# Side-chain changes in a minibinder against an amidohydrolase-related protein

The target is an amidohydrolase-related domain-containing protein from Alphaproteobacteria.

Target sequence: MAVHSKGDGLYDGPIVDAHHHWWDTALGRHPWLKGQSGPVLGQSCLPHDYLRAATGYDLRASVHVEAGWDPDDPQGEIAWLDSLPRPEGIAARYVAYADLASPDVEATLAALARNKRVTGVRAIVSWHPDPSMSRVTERHLMMNTDWRAGLSCLEPLGFSLDLLMSPWQVDDACDLFASFPGIRFAINHCSSPFERSTEGMAAWAEGLKRLASAPNAFLKISDLVAYDPDWTEESLTTVARACLAAFGARRCMLGSDHPVATLHATFHQTYEHFRRVFSDLSQEEQLALFASNATEFYRVPSHPCEE

Starting binder sequence: VKLESKDNKLYWVRIVDEEEFQELIDSGKLVKDEDGEWYLLEPKLGDQLQQVEIEVDDDGDVHIYVPVYIM

Backbone model:
């Protein structure tokens, strides 16, 4: 299968999108979307919509991440995703939802593990000093005994953890990574650079270096625009280069966060910036960022028509 | 531009005065649809309209709330 080169000398190889979502607003199964309107959150994003947004790229595979489906029914999301017709490789693996602190967590994870596409789960632990901006009430949720007991159930299943955390939680995350060296962690969205002041960005960058000291921690370079409402080429480049400098080319993965990121940038704008900002890297390093790191981390199956 | 919360939702907030607000409306950069929803034309998105919320404070300044969702 051939993919047309864009002819600009920038990366034009295979892409594995490490982070996207689908939803159907007609189902009523995503509570956080209820009452939303507008061209992004008020409309469905189904496989056809996703592929249209990625037109012009060699999108070989993608990883679907839990999209705020009914939290009492994570199996329902997985079953729904399996029902959606799409090309081989698209949403090849799922990062599912599980409440790690639940007394039912072991049964929930065992049921999820029966699906061959499920490769891990996500925990949203992002805490903010302003409670109305926080995704959780517990700043130290990663230190919670029940939560950590639930996390320990991932390792026998071979599951990874996607971790949506905030800069105020770096100490806790470092402890977590050291305590569970047999679990692979994917830190979402550049580790949440919320605080855009000079001081906030410096603290965030120092936090990245600390997180990167753990060999089982990986970073998704994704959704940069959500934290940067006046984004420019330079401001996005500052974030992307800090992520690369801290984690290295072998421990970063690129993701679109489609469709949510399109509140602020198109799929095309996101990937064109990635192609430019990483263009000084070797071809092997670019292949790692755009494709092979996510393939290895999420265990994306090989396709017989490629290579 | 500052990150704020309003009604348990997260926003980037831009504050403009009444003259600037009217200029945005007059130029077509800020529009209200038939259902009463506000949209800001975002040049970076190639004329794509960003859904926003509008409030006028006691001093007459206009707060433009651009939703933030982190998924």
């Amino acid at each position: 299968m051939a993919v047309h080169s864009k002819g600009d000398g920038l990366y034009d190889g295979p892409i594995v999108d490490a982070h996207h979502h689908w939803w159907d607003t007609a189902l009523g199964r995503h509570p956080w979307l209820k009452g939303q309107s507008g061209p992004v959150l008020g409309q469905s994003c189904l496989p056809h919509d996703y592929l249209r947004a990625a037109t012009g790229y060699d999108l070989r595979a993608s990883v679907h991440v839990e999209a705020g489906w009914d939290p009492d029914d994570p199996q329902g999301e997985i079953a729904w995703l399996d029902s959606l017709p799409r090309p081989e490789g698209i949403a090849a693996r799922y990062v599912a939802y599980a409440d790690l602190a639940s007394p039912d967590v072991e049964a929930t994870l065992a049921a999820l593990a029966r699906n061959k596409r499920v490769t891990g789960v996500r925990a949203i632990v992002s805490w903010h000093p302003d409670p109305s901006m926080s995704r959780v009430t517990e700043r130290h949720l990663m230190m919670n005994t029940d939560w950590r007991a639930g996390l320990s159930c991932l390792e026998p299943l071979g599951f990874s953890l996607d971790l949506l955390m905030s800069p105020w939680q770096v100490d806790d995350a470092c402890d977590l990574f050291a305590s569970f060296p047999g679990i692979r962690f994917a830190i979402n969205h550049c580790s949440s650079p919320f605080e855009r002041s000079t001081e906030g960005m410096a603290a965030w960058a120092e936090g990245l270096k600390r997180l990167a000291s753990a060999p089982n921690a990986f970073l998704k370079i994704s959704d940069l625009v959500a934290y940067d409402p006046d984004w420019t080429e330079e401001s996005l480049t500052t974030v992307a280069r800090a992520c690369l400098a801290a984690f290295g080319a072998r421990r970063c993965m690129l993701g679109s966060d489609h469709p949510v990121a399109t509140l602020h940038a198109t799929f095309h704008q996101t990937y064109e910036h990635f192609r430019r900002v990483f263009s000084d890297l070797s071809q092997e390093e670019q292949l790692a960022l755009f494709a092979s790191n996510a393939t290895e981390f999420y265990r994306v199956p090989s396709h017989p028509c490629e290579e | 531009v500052k990150l704020e919360s309003k009604d348990n939702k997260l926003y980037w907030v831009r504050i403009v005065d009444e003259e600037e607000f009217q200029e945005l409306i007059d130029s077509g950069k800020l529009v209200k649809d038939e259902d009463g929803e506000w949209y800001l034309l975002e040049p970076k998105l190639g004329d794509q309209l960003q859904q926003v919320e509008i409030e006028v404070d006691d001093d007459g300044d206009v707060h433009i709330y651009v939703p933030v969702y982190i998924m």

All structures and binding effects described here are computed, and none is measured.

## 1. Mutant W12A/Y39L

With W12A and Y39L introduced, predicted affinity holds steady, and the starting design remains the template. Trp12, on the binder's second strand, hydrogen-bonds to the backbone of target Ala226 and rests against Tyr227 and Pro229; alanine reaches only Pro229. Binder Tyr39 grazes target Gly38, while leucine makes no lasting contact. Binder Leu3 shifts onto target Pro229, which may partly offset the missing ring.

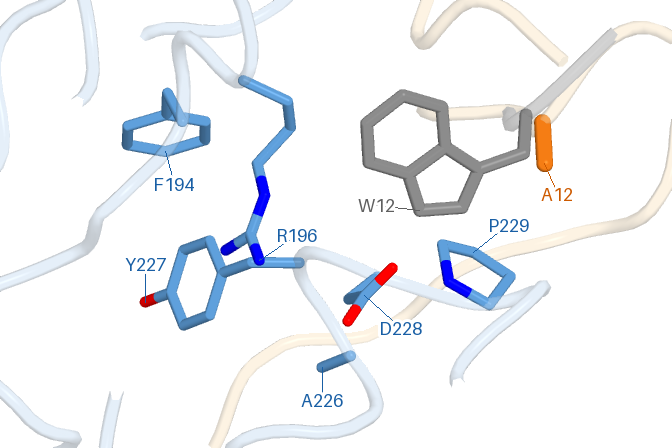
W12A near target Ala226, Tyr227 and Pro229, with the old side chain gray, the new one orange and target residues blue. Throughout, dashed lines are the polar contacts of just the one model drawn; the description keeps to bonds found in a majority of the models.

## 2. Mutant L10K/M71E

In silico, the affinity of the L10K/M71E mutant falls far below that of the template, and both changes are dropped. Binder Leu10 ordinarily lies against target Met133. The C-terminal Met71 nestles among target His21, Trp32, Ala67 and Val260, with its backbone hydrogen-bonded to His19, His21 and Arg122. The mutant cannot be placed reliably on the target. Putting charges into hydrophobic contacts is a plausible cause, though the two effects cannot be separated.

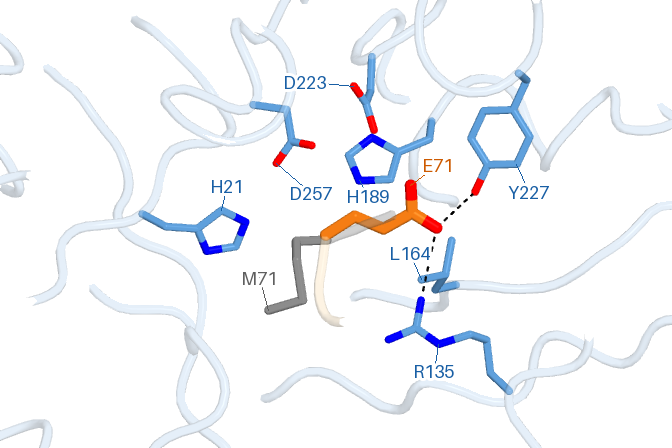
M71E with target His21, Arg135, Asp223 and Asp257.

## 3. Mutant Y69I

For Y69I, predicted affinity improves, and this mutant becomes the template. Tyr69, in the binder's terminal loop, contacts target Trp32, Leu41 and Leu263 and hydrogen-bonds to Gln36. Isoleucine gives up Gln36 but keeps the hydrophobic partners and adds Val260. A compact aliphatic group appears to suit this nonpolar patch better than a phenol. Farther away, binder Leu10 and Trp12 come against target Phe194.

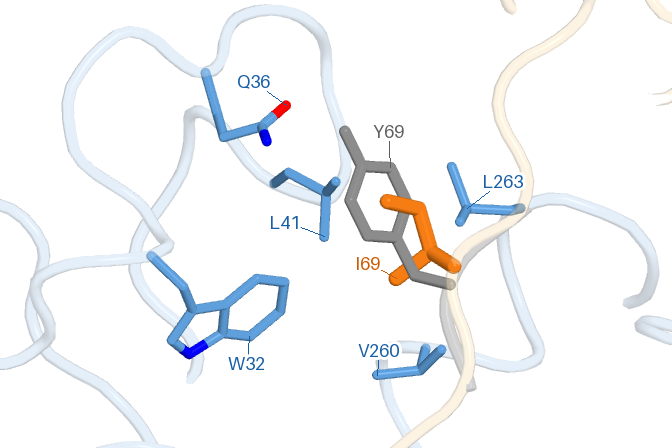
Y69I among target Trp32, Gln36, Leu41, Val260 and Leu263.

## 4. Mutant R14Y

The change R14Y has no net effect on modelled binding and is not kept. Arg14, on the binder's second strand, forms a salt bridge with target Asp230. Tyrosine instead hydrogen-bonds to that aspartate and lies against it, so a positive charge seems unnecessary here.

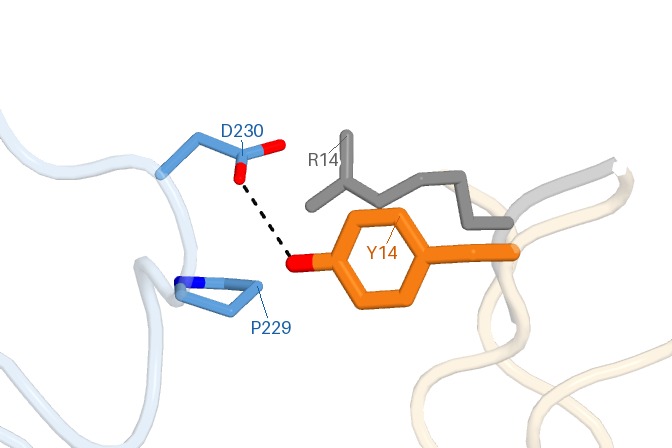
R14Y beside target Pro229 and Asp230.

## 5. Mutant K44H

With K44H in place, predicted affinity rises, and the change enters the template. Lys44, in a binder loop, leans on target Trp231 and hydrogen-bonds to its backbone, while its own backbone bonds to Gln269. Histidine preserves all of this, adds a further hydrogen bond to Trp231 and packs against Asp230. Binder Glu42 also engages target His264. The rigid imidazole probably combines packing and hydrogen bonding better than a flexible lysine.

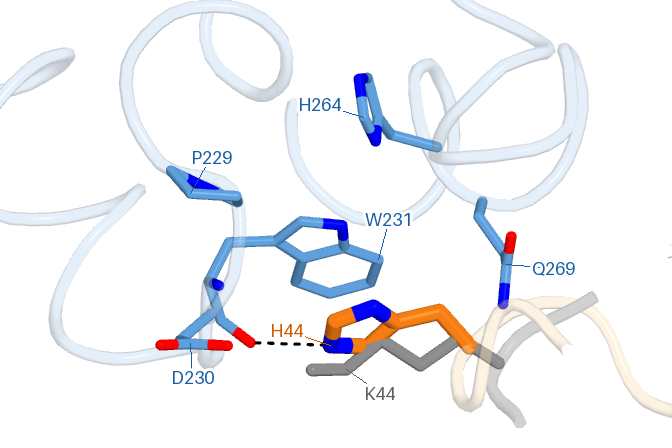
K44H with target Asp230, Trp231, His264 and Gln269.

## 6. Mutant Q51M

The computed affinity of Q51M is on par with that of the template, which keeps its glutamine. Gln51, on the binder's fifth strand, hydrogen-bonds to Ser37 in a target loop. Methionine exchanges the bond for simple packing against the same serine, apparently an even trade.

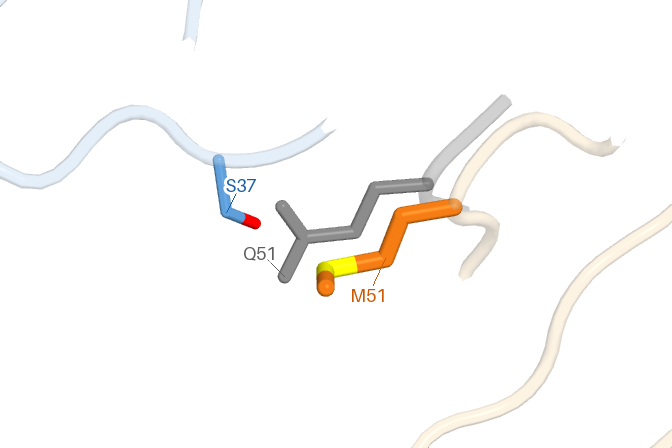
Q51M next to target Ser37.

## 7. Mutant E4S/Q50I/Q51L

For E4S, Q50I and Q51L together, predicted affinity worsens sharply, and the template stands. Binder residue 4 only brushes target Met133 in either form, and Ile50 rests on target Leu263 as Gln50 does. Leu51 loses the hydrogen bond to target Ser37 and scarcely reaches it. Binder Leu45 and Val68 also part from target Thr266 and Phe194, respectively. Since Q51M tolerates losing the same bond, that loss alone is an unlikely explanation, and no single change can be blamed.

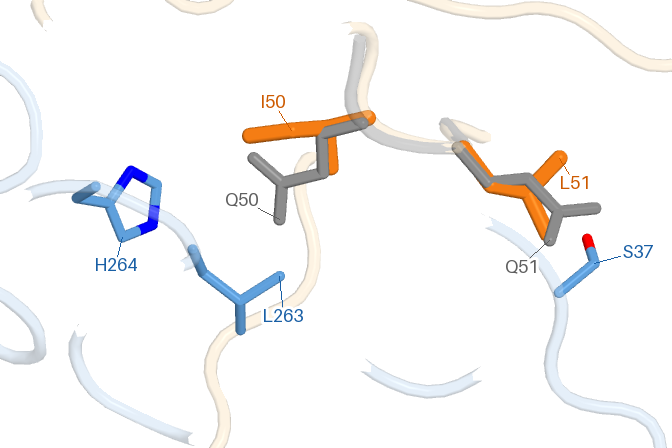
Q50I and Q51L near target Ser37, Leu263 and His264.

## 8. Mutant Q48R/Q51R

The changes Q48R and Q51R impair modelled binding and are set aside. Gln48, in a binder loop, touches target Pro39 and hydrogen-bonds to the backbone of Thr262. Arginine retains both interactions, reaches Val40 and forms another bond to Thr262. Binder Arg51 still bonds to target Ser37. These local contacts do not explain the decline, although the hydrogen bond between binder Glu42 and target His264 disappears.

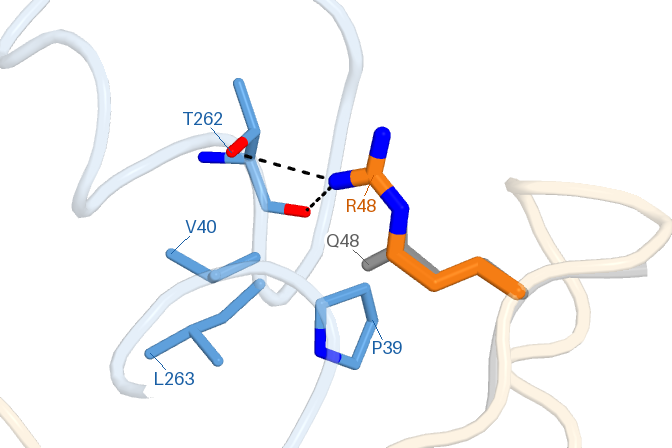
Q48R with target Pro39, Val40, Thr262 and Leu263.

## 9. Mutant S5A

With S5A introduced, predicted affinity stays level, and the template is unchanged. Ser5, on the binder's first strand, hydrogen-bonds to target Ser132 and sits against that residue and Met133. Alanine keeps the packing without the bond, suggesting that the hydroxyl contributes little.

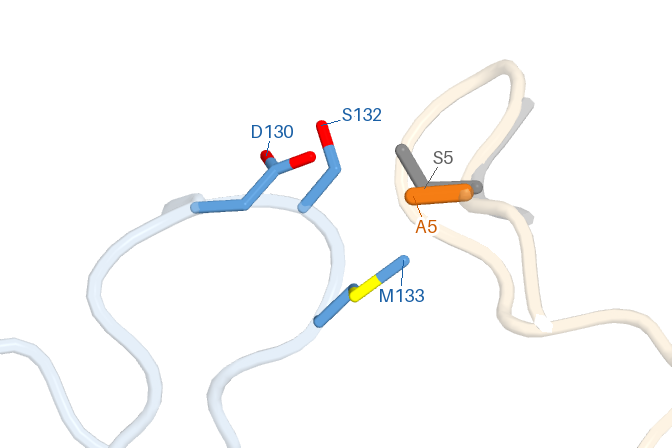
S5A beside target Asp130, Ser132 and Met133.

## 10. Mutant V1M/L45I

In silico, V1M/L45I improves on the template's affinity, and both changes are carried forward. At the binder's N-terminus, Val1 packs against target Pro229, whereas Met1 makes a backbone hydrogen bond to Asp230. The salt bridge from binder Arg14 to that aspartate is lost. In the binder loop, Ile45 covers target His264, Ala265 and Thr266 just as leucine does. The gain could reflect the new terminal bond or a closer fit of the β-branched side chain; neither is tested alone.

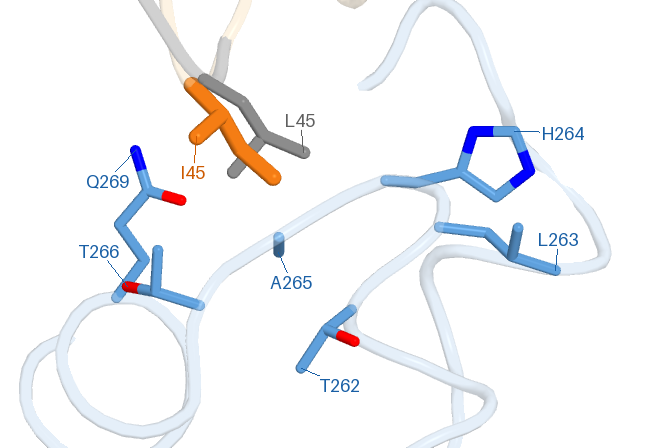
L45I against target His264, Ala265 and Thr266.

## 11. Mutant L10P/Y39W/M71I

For L10P, Y39W and M71I, predicted affinity improves, and the triple mutant becomes the template. Binder Pro10 keeps leucine's contact with target Met133 but not with Phe194. On the binder's fourth strand, Trp39 gives up the hydrogen bond that Tyr39 now makes to target Ser37 and lies across Ser37 and Gly38.

Binder Ile71 retains target His21, Trp32 and Val260 as packing partners, though not Ala67, and its backbone hydrogen bonds extend to His189. Isoleucine may seat the chain terminus better, but the credit belongs to the combination. Unlike L10K/M71E, this mutant leaves both positions nonpolar.

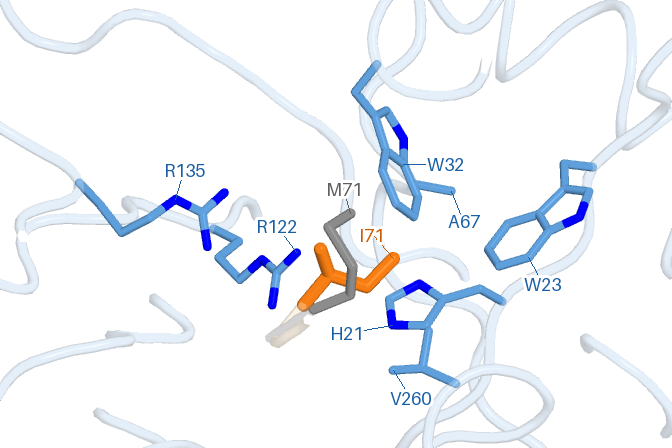
M71I among target His21, Trp32, Ala67, Arg122 and Val260.

## 12. Mutant N8G/K9R/Q50L

The changes N8G, K9R and Q50L have no net effect on modelled binding, and none is retained. Binder residues 8 and 9 only skim target Ser132, before and after. Leu50 takes over glutamine's packing on target Leu263, and binder Gln48 gains a hydrogen bond to the backbone of that leucine. A hydrophobic residue at position 50 is therefore not harmful in itself, so hydrophobicity there seems insufficient to explain mutant 7.

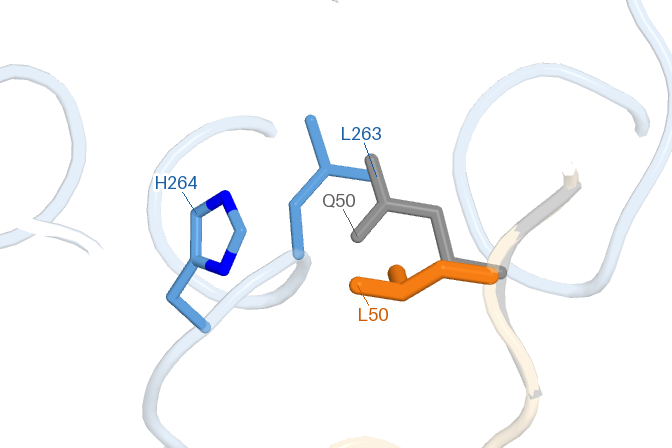
Q50L beside target Leu263 and His264.

## 13. Mutant D7N/N8G/G46E

With D7N, N8G and G46E introduced, predicted affinity holds steady, and the template is kept. All lie in binder loops. Positions 7 and 46 make no persistent target contact in either form, and position 8 stays at the fringe of target Ser132. Binder Met1 gains packing against target Asp230 without evident benefit.

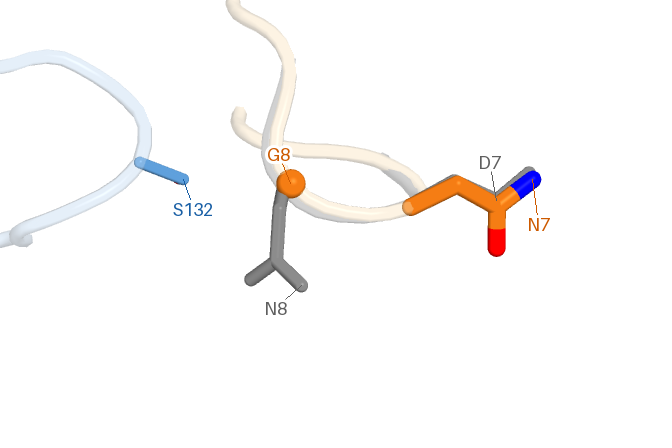
N8G and D7N near target Ser132.

## 14. Mutant E4K/K9R

The computed affinity of E4K/K9R matches that of the template, and neither change is adopted. On the binder's first two strands, residue 4 still just grazes target Met133, and residue 9 target Ser132. Even a charge reversal is tolerated, probably because these side chains lie at the margin of the interface.

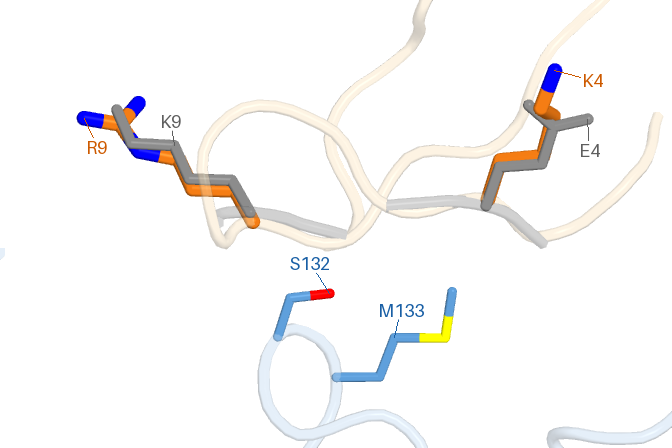
K9R and E4K near target Ser132 and Met133.

## The final design and what the target favors

The best design is mutant 11, which carries V1M, L10P, Y39W, K44H, L45I, Y69I and M71I. It is predicted to bind far better than the starting design, and its interface is modelled with confidence.

Final binder sequence: MKLESKDNKPYWVRIVDEEEFQELIDSGKLVKDEDGEWWLLEPHIGDQLQQVEIEVDDDGDVHIYVPVIII

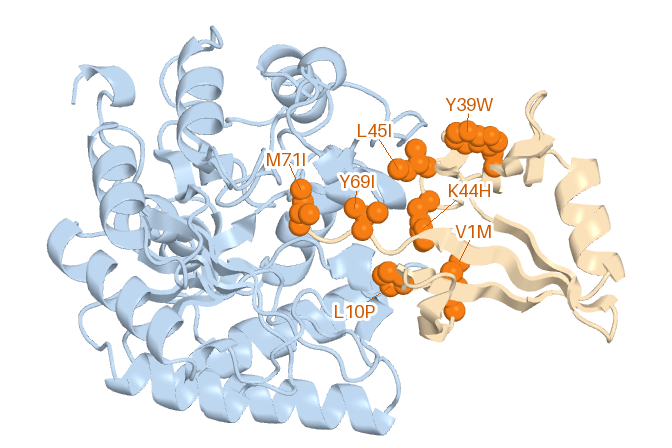
The final complex, with the target pale blue, the binder pale orange and side chains that differ from the start shown as orange spheres.

The predictions favor a hydrophobic C-terminus on the binder. Ile69 fits against target Trp32, Leu41, Val260 and Leu263, and Ile70, which is never varied, against Leu164, Phe194 and Tyr227. Ile71 packs on target His21, Trp32 and Val260 while its backbone bonds to His19, His21, Arg122 and His189.

They also favor a second anchor in the binder's loop, with histidine at position 44 packing and hydrogen-bonding at target Trp231, and an aliphatic residue at 45 over target His264 to Thr266. Only Y69I and K44H show predicted gains on their own; Met1, Pro10, Trp39, Ile45 and Ile71 are supported in combination.

Binder positions 5 and 14 appear not to need their side-chain hydrogen bond or salt bridge, and the peripheral positions 4, 7, 8, 9 and 46 accept varied chemistry. The models argue against introducing charges at both 10 and 71, against paired arginines at 48 and 51, and against combining E4S, Q50I and Q51L.